# A minibinder's interface, swap by swap

Our target was a translational machinery protein from Pseudomonadota.

Target sequence: MAHRHAVVWVDHAQARVLFIDPADIEKSIIMPKEHPHLHVMSGTIGSGKAPEDQHFYHKVAQALVGVPEVLITGPGQAKLALFKHLQQHDPAVAEHVLGLESADHPTDAQLVAHARHYFKAKDQMLGI

Starting binder sequence: SNHVEVYDPDVEEVLADMLILAEKFRKKAKRRAKAGNPIPEEEIRKVLGYMQKQFEERLLKAVKEKGLMGKFEKYRSFIRGNLKSLLEELLAL

Structure prediction before any mutation:
């Protein structure tokens, strides 16, 4: 049981996955594309359900395999899109998501501190 | 189960987060009952009451920010209906 908790901060450009245990933090950054700037000329197209978004969310799901408690955060709509993707395509990972929370560009330290508090409160409520 | 159509992603997020936590608590309560150690009724009411308060506060904030106060009561009824149904289910265990 190497990592009991993970917090994800996700927007349309990347996912910051922080694996948290009592003594240690491990970080992973997952991006939609190697070159996300290839589409700088967009601006008005609202098709966020493109195949590339599904590939991005699948990579995030793979990073979360085996983690028993997951919190998904982010500043915009990507966190809900990620969760819907997990429910549909990676249900074993979705079963371990404890919640969705707004977070406006926190530092890693802020995200970790919040997540530790969050998981402590949820562990007490849910008896995990 | 109660269903409401939600076209605003921020409101949908609040309702989805409520449903996630409610389902986790349902599973905990069922596991405890199956193990012969049911959650006391007073604790069930306290947890669900806390959830209702927290999610209604988040809902109100979201609908105000999005200019959707006209739909507030419908979304609040969705929260209250789901948590009431859950309470009734768990007290019957």
């Amino acid at each position: 049981m190497a990592h009991r908790h993970a917090v994800v901060w996700v927007d349309h450009a990347q996912a910051r996955v922080l694996f948290i245990d009592p003594a240690d933090i491990e970080k992973s950054i997952i991006m939609p594309k190697e070159h996300p700037h290839l589409h700088v000329m967009s601006g008005t197209i609202g098709s966020g359900k493109a195949p590339e978004d599904q590939h991005f969310y699948h990579k995030v799901a793979q990073a979360l395999v085996g983690v028993p408690e997951v919190l998904i955060t982010g500043p915009g709509q990507a966190k809900l899109a990620l969760f819907k993707h997990l429910q549909q395509h990676d249900p074993a990972v979705a079963e371990h998501v404890l919640g969705l929370e707004s977070a406006d560009h926190p530092t890693d330290a802020q995200l970790v501190a919040h997540a530790r508090h969050y998981f402590k409160a949820k562990d007490q409520m849910l008896g995990i | 189960s109660n269903h409401v159509e939600v076209y605003d992603p921020d409101v949908e997020e609040v309702l989805a987060d409520m449903l996630i936590l409610a389902e986790k608590f349902r599973k905990k309560a069922k596991r405890r009952a199956k193990a012969g150690n049911p959650i006391p009724e007073e604790e069930i009411r306290k947890v669900l009451g806390y959830m209702q308060k927290q999610f209604e506060e988040r809902l109100l904030k979201a609908v105000k920010e999005k200019g959707l106060m006209g739909k507030f009561e419908k979304y609040r009824s969705f929260i209250r209906g789901n948590l009431k149904s859950l309470l009734e289910e768990l007290l019957a265990l």

Every structure and outcome here was predicted by computation, and none was measured.

## I20Q

Let's begin on the binder's first helix with I20Q, which sharply reduced predicted binding. Ile20 had rested against the target's Phe83, Leu98, Gly99 and Leu100, whereas the mutant could not be placed reliably on the target. Presumably this greasy patch suited a compact hydrocarbon better than a polar amide. The starting design remained the incumbent, our best so far.

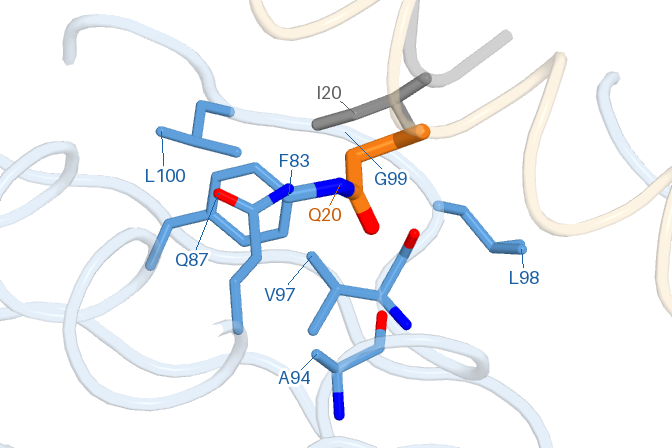
I20Q near target Phe83, Leu98 and Leu100, with the old side chain in gray, the new one in orange and target residues in blue. Here and below, any dashes link polar atoms that lie close in one sampled model; the text follows the consensus of the predictions, so the two can differ.

## D17S

One turn back, D17S was predicted to be beneficial. Asp17 had touched target Gly99 and Leu100 and hydrogen-bonded to the Leu100 backbone. Serine kept a bond to that backbone without the packing. Meanwhile, binder Ile20 traded target Gly99 and Leu100 for Val97, and binder Lys24 let go of target Leu126. A small, neutral hydroxyl was probably easier to bury here than a carboxylate. This mutant became the incumbent.

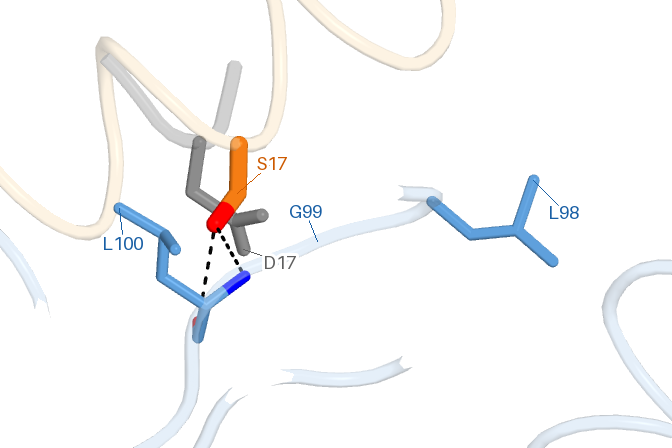
D17S beside target Leu98, Gly99 and Leu100.

## L21Y

With L21Y, the modelled interface deteriorated badly. The first helix's Leu21 had nestled against target Lys122 and Leu126, and tyrosine left no trustworthy bound arrangement to inspect. Its rigid ring may have been too large for the space. Leucine stayed.

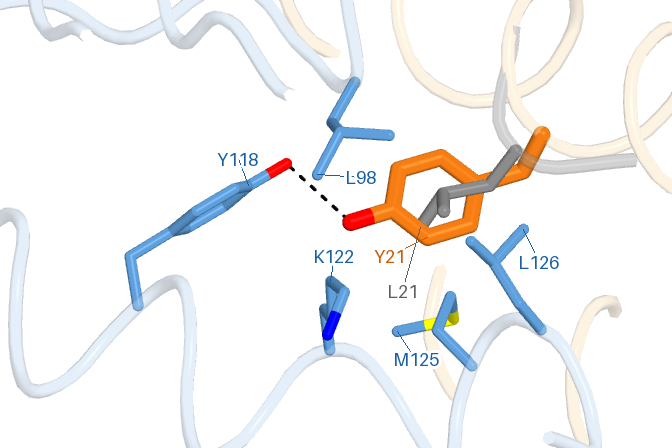
L21Y among target Tyr118, Lys122, Met125 and Leu126.

## Q54E

Over on the binder's second helix, Q54E was favored by the calculation. Glutamine had made no lasting contact with the target, but glutamate formed a salt bridge with target Lys122. Notice that the shape hardly changed, which pointed to the new charge as the likely cause. The incumbent now carried D17S and Q54E.

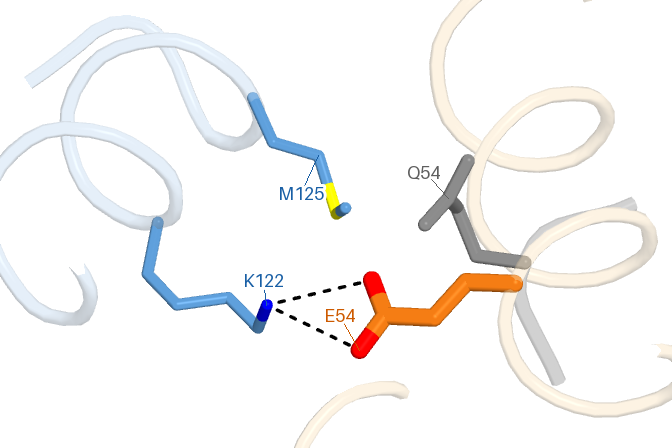
Q54E with target Lys122 and Met125.

## E12G

Back on the first helix, E12G was predicted to be deleterious. Glu12 had leaned on target Leu80 and paired with target Lys84, while glycine only grazed Leu80. Binder Asp10 picked up bonds to target Lys79 and Ser102, apparently without making up the loss. Glycine could also have loosened the helix, and the swap was dropped.

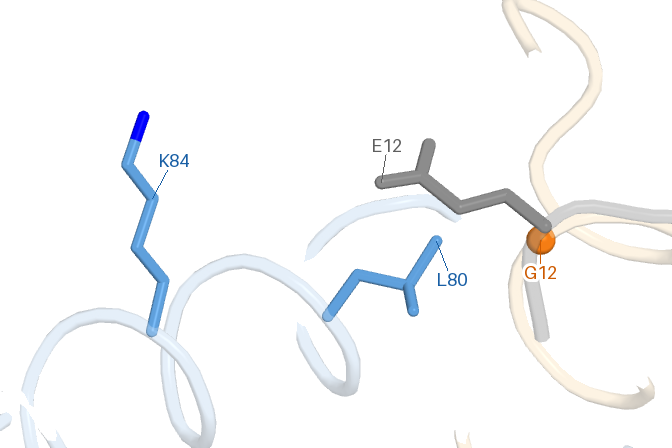
E12G opposite target Leu80 and Lys84.

## E13V

Next door, E13V improved predicted binding. Glu13 had looked well connected, touching target Lys79, Leu100, Glu101 and Ser102, with a salt bridge to Lys79 and hydrogen bonds to Ser102. Valine simply packed against target Lys79, Leu80 and Leu100.

But consider its neighbors. Binder Asp10 took over bonding to target Lys79 and Ser102, and binder Pro9 reached target Gly76. One reading is that valine supplied a better nonpolar fit while Asp10 satisfied the polar partners. E13V joined the incumbent.

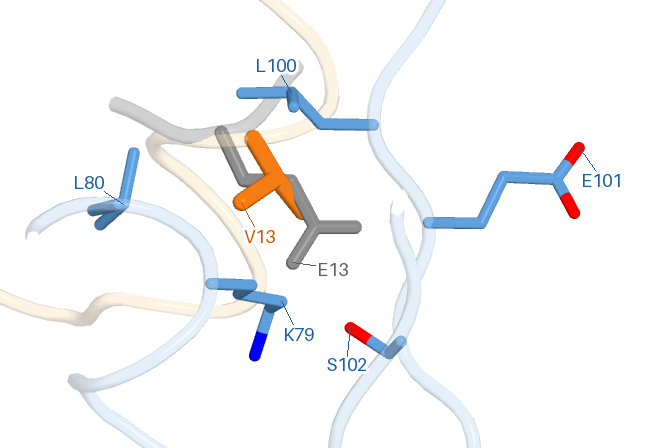
E13V amid target Lys79, Leu80, Leu100 and Ser102.

## F25L

Farther along that helix, F25L left predicted binding essentially unchanged. Phe25 had contacted target Leu126. Leucine merely brushed target Ile128, which also gained a contact from binder Val47. These small shifts may have balanced out, and the incumbent kept phenylalanine.

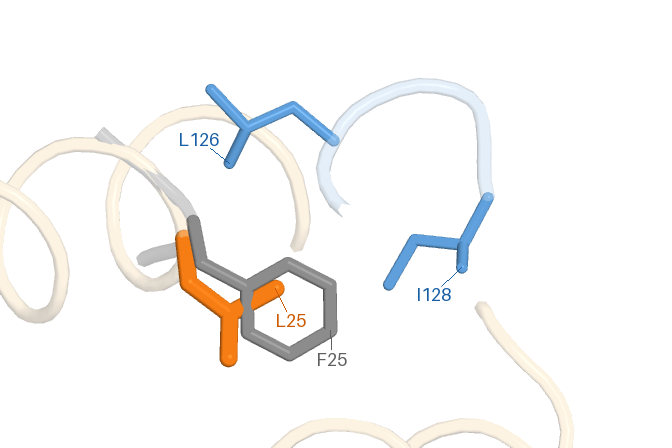
F25L near target Leu126 and Ile128.

## D10N

The calculation disfavored D10N, near the start of the first helix. Asp10 had held a salt bridge to target Lys79 and a hydrogen bond to target Ser102. Asparagine lost both, scarcely reaching Ser102, and binder Pro9 slipped off target Gly76. With size nearly constant, the missing charge seemed the likely culprit. Aspartate was retained.

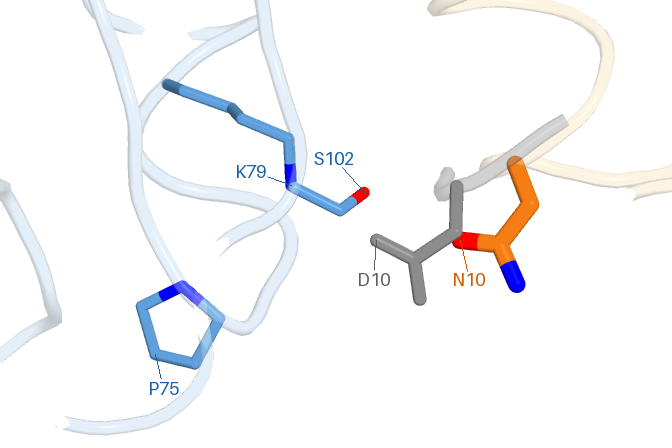
D10N with target Pro75, Lys79 and Ser102.

## I20Y

I20Y was expected to hurt binding severely. The incumbent's Ile20 touched target Phe83, Val97, Leu98 and Leu100. Tyrosine kept the first three and added hydrogen bonds to the target backbone at Ala94 and Val97. Elsewhere, binder Tyr50 met target Met125, while binder Phe25 lost target Leu126. The new bonds did not rescue this mutant, perhaps because the ring fitted poorly where compact isoleucine had sat. The incumbent stood.

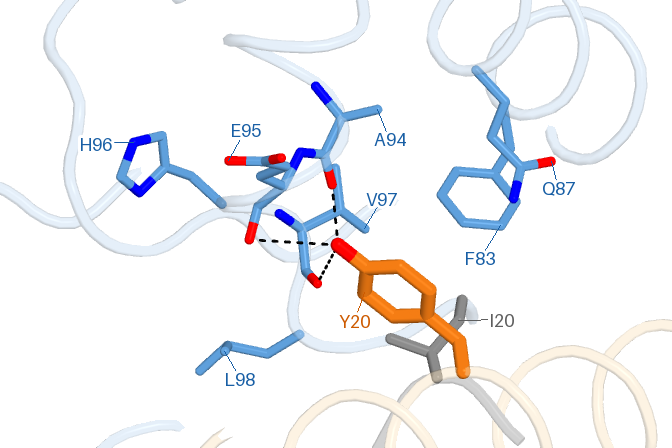
I20Y among target Phe83, Ala94, Val97 and Leu98.

## K28T

K28T, toward the first helix's far end, was predicted to be neutral. Lys28 had lain against target Leu126 and hydrogen-bonded to its backbone. Threonine made only glancing contact, while binder Lys24 settled against that leucine. The lost bond apparently counted for little, and the swap was not carried forward.

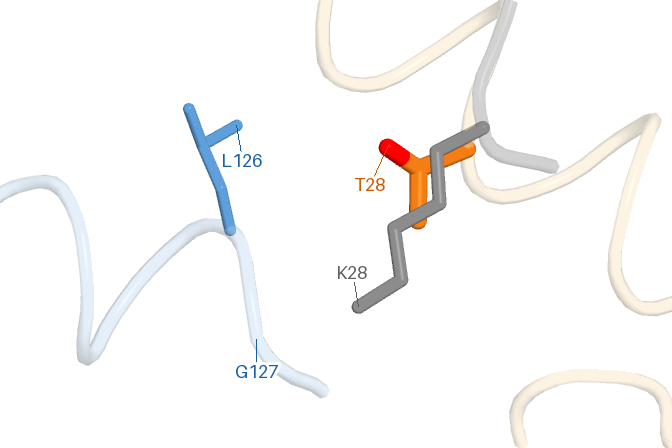
K28T beside target Leu126 and Gly127.

## K28I

With K28I, the modelled interface neither improved nor deteriorated appreciably. Isoleucine preserved the packing against target Leu126 but gave up the backbone bond, and binder Pro9 lost touch with target Gly76. A positive charge seemed dispensable here, though lysine stayed in the incumbent.

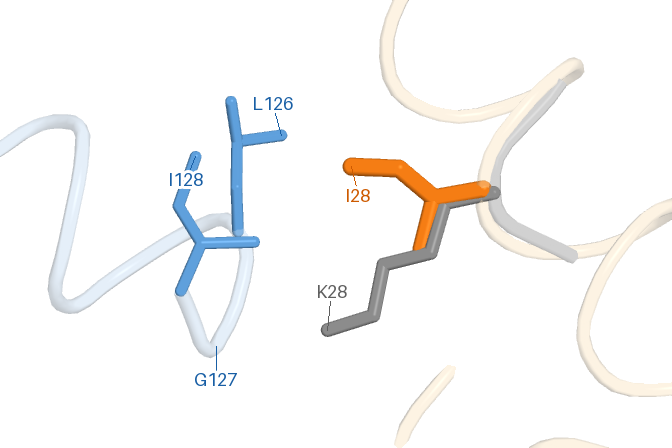
K28I near target Leu126, Gly127 and Ile128.

## I20F

I20F was strongly disfavored by the calculation. Phenylalanine touched the same target residues as isoleucine, namely Phe83, Val97, Leu98 and Leu100, so the contacts alone did not explain the drop. Taken with glutamine and tyrosine, it suggested that this site needed a particular size and shape as well as hydrophobicity. Isoleucine kept its place.

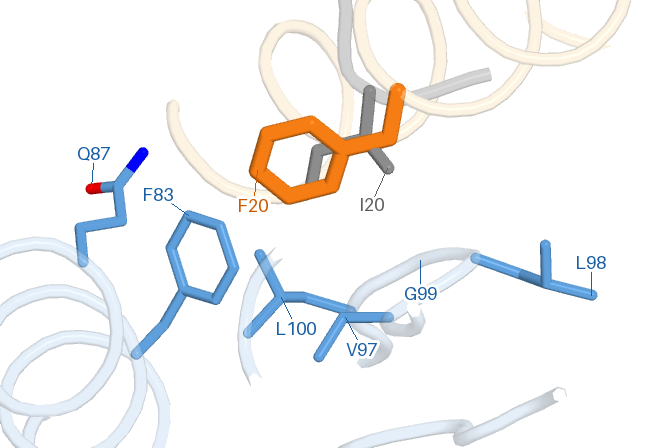
I20F against target Phe83, Val97, Leu98 and Leu100.

## P9A

At the head of the first helix, P9A reduced predicted binding. Proline had fitted against target Gly76 and Gln77, whereas alanine just skimmed Gln77. The ring plausibly offered both contact surface and a rigid start to the helix, and the incumbent retained it.

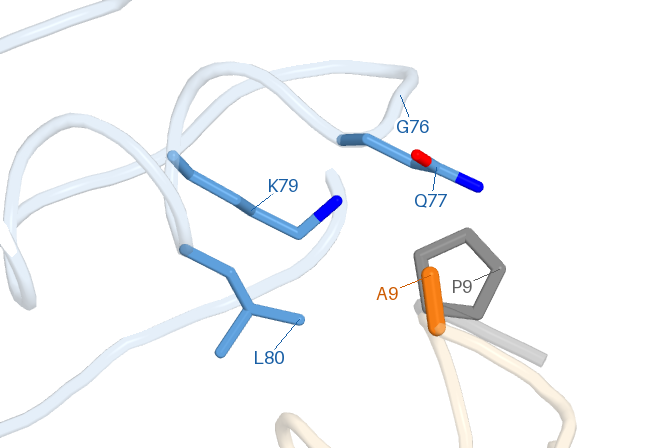
P9A facing target Gly76 and Gln77.

## F25M

F25M came out neutral in the calculation. Methionine gave up phenylalanine's contact with target Leu126 and found no consistent partner, which suggested that the contact had contributed little. The incumbent was unchanged.

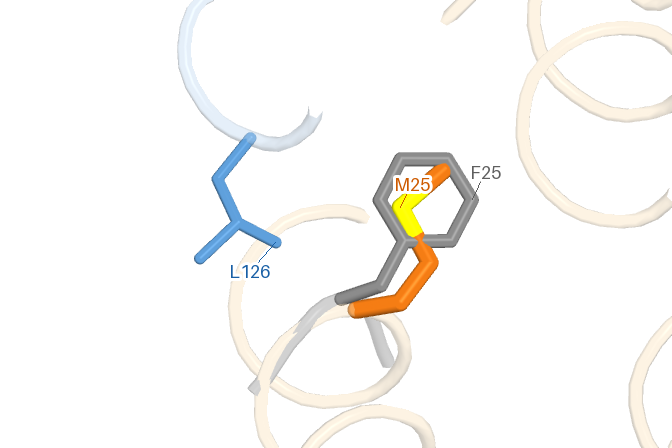
F25M beside target Leu126.

## F25Y

Predicted binding stayed about the same with F25Y. Tyrosine rested on target Leu126 just as phenylalanine had, and its hydroxyl brought no evident advantage. Phenylalanine remained.

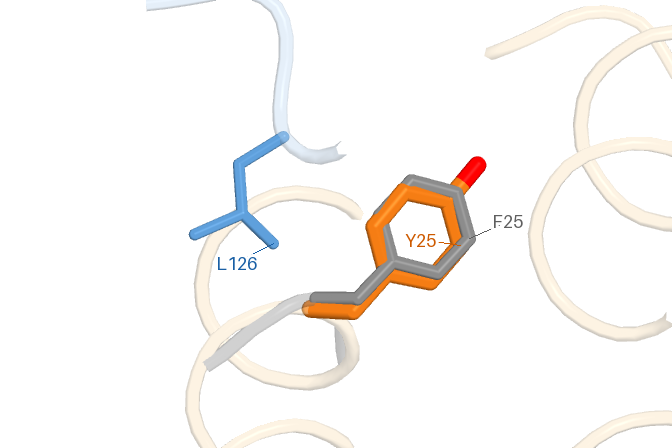
F25Y with target Leu126.

## K28Y

K28Y was expected neither to help nor to hurt. Tyrosine lost lysine's backbone hydrogen bond but lay across target Leu126 and Gly127, and binder Lys24 also reached that leucine. Extra contact near the target's chain end seemed to buy little, so the incumbent stayed as it was.

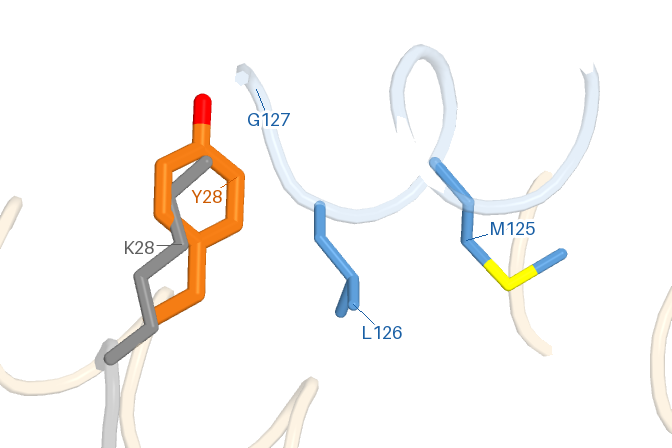
K28Y alongside target Met125, Leu126 and Gly127.

## D17S, Q54E and E13V together

So where did we end up? The best design carried D17S, Q54E and E13V. Its interface was confidently modelled, and its predicted binding was greatly improved over the start.

Final binder sequence: SNHVEVYDPDVEVVLASMLILAEKFRKKAKRRAKAGNPIPEEEIRKVLGYMQKEFEERLLKAVKEKGLMGKFEKYRSFIRGNLKSLLEELLAL

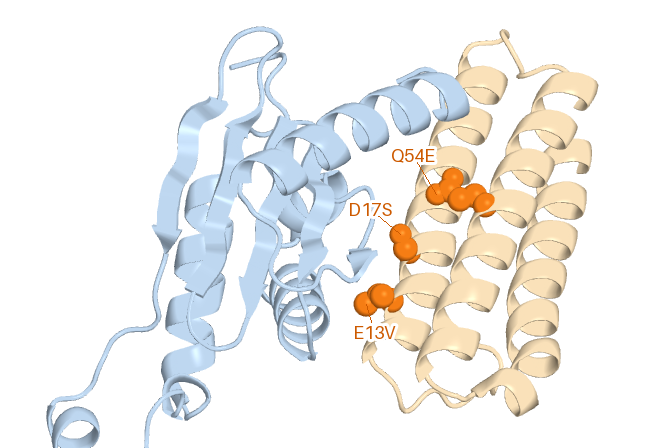
The whole final complex, with the target in pale blue, the binder in pale orange and the side chains that differ from the start as orange spheres.

What, then, did this target want? The predictions favored a helix presenting aliphatic side chains of modest size: Val13 against target Leu80 and Leu100, Ile20 in the patch around target Phe83, and Leu21 against target Lys122, Met125 and Leu126. Between them, they preferred a small, neutral serine at binder position 17, bonded to the target's Leu100 backbone.

Around that core, they favored acidic binder residues facing the target's lysines, Asp10 for Lys79 and Glu54 for Lys122, along with Pro9 and Glu12 early in the first helix. Binder positions 25 and 28 tolerated every swap tried and gained from none.

The things to avoid, by these predictions, were aromatic rings or glutamine at binder position 20, tyrosine at 21, carboxylates at 13 and 17, losing the charge at 10, and trimming the side chains at 9 and 12. In the core, a good fit appeared to matter more than extra hydrogen bonds.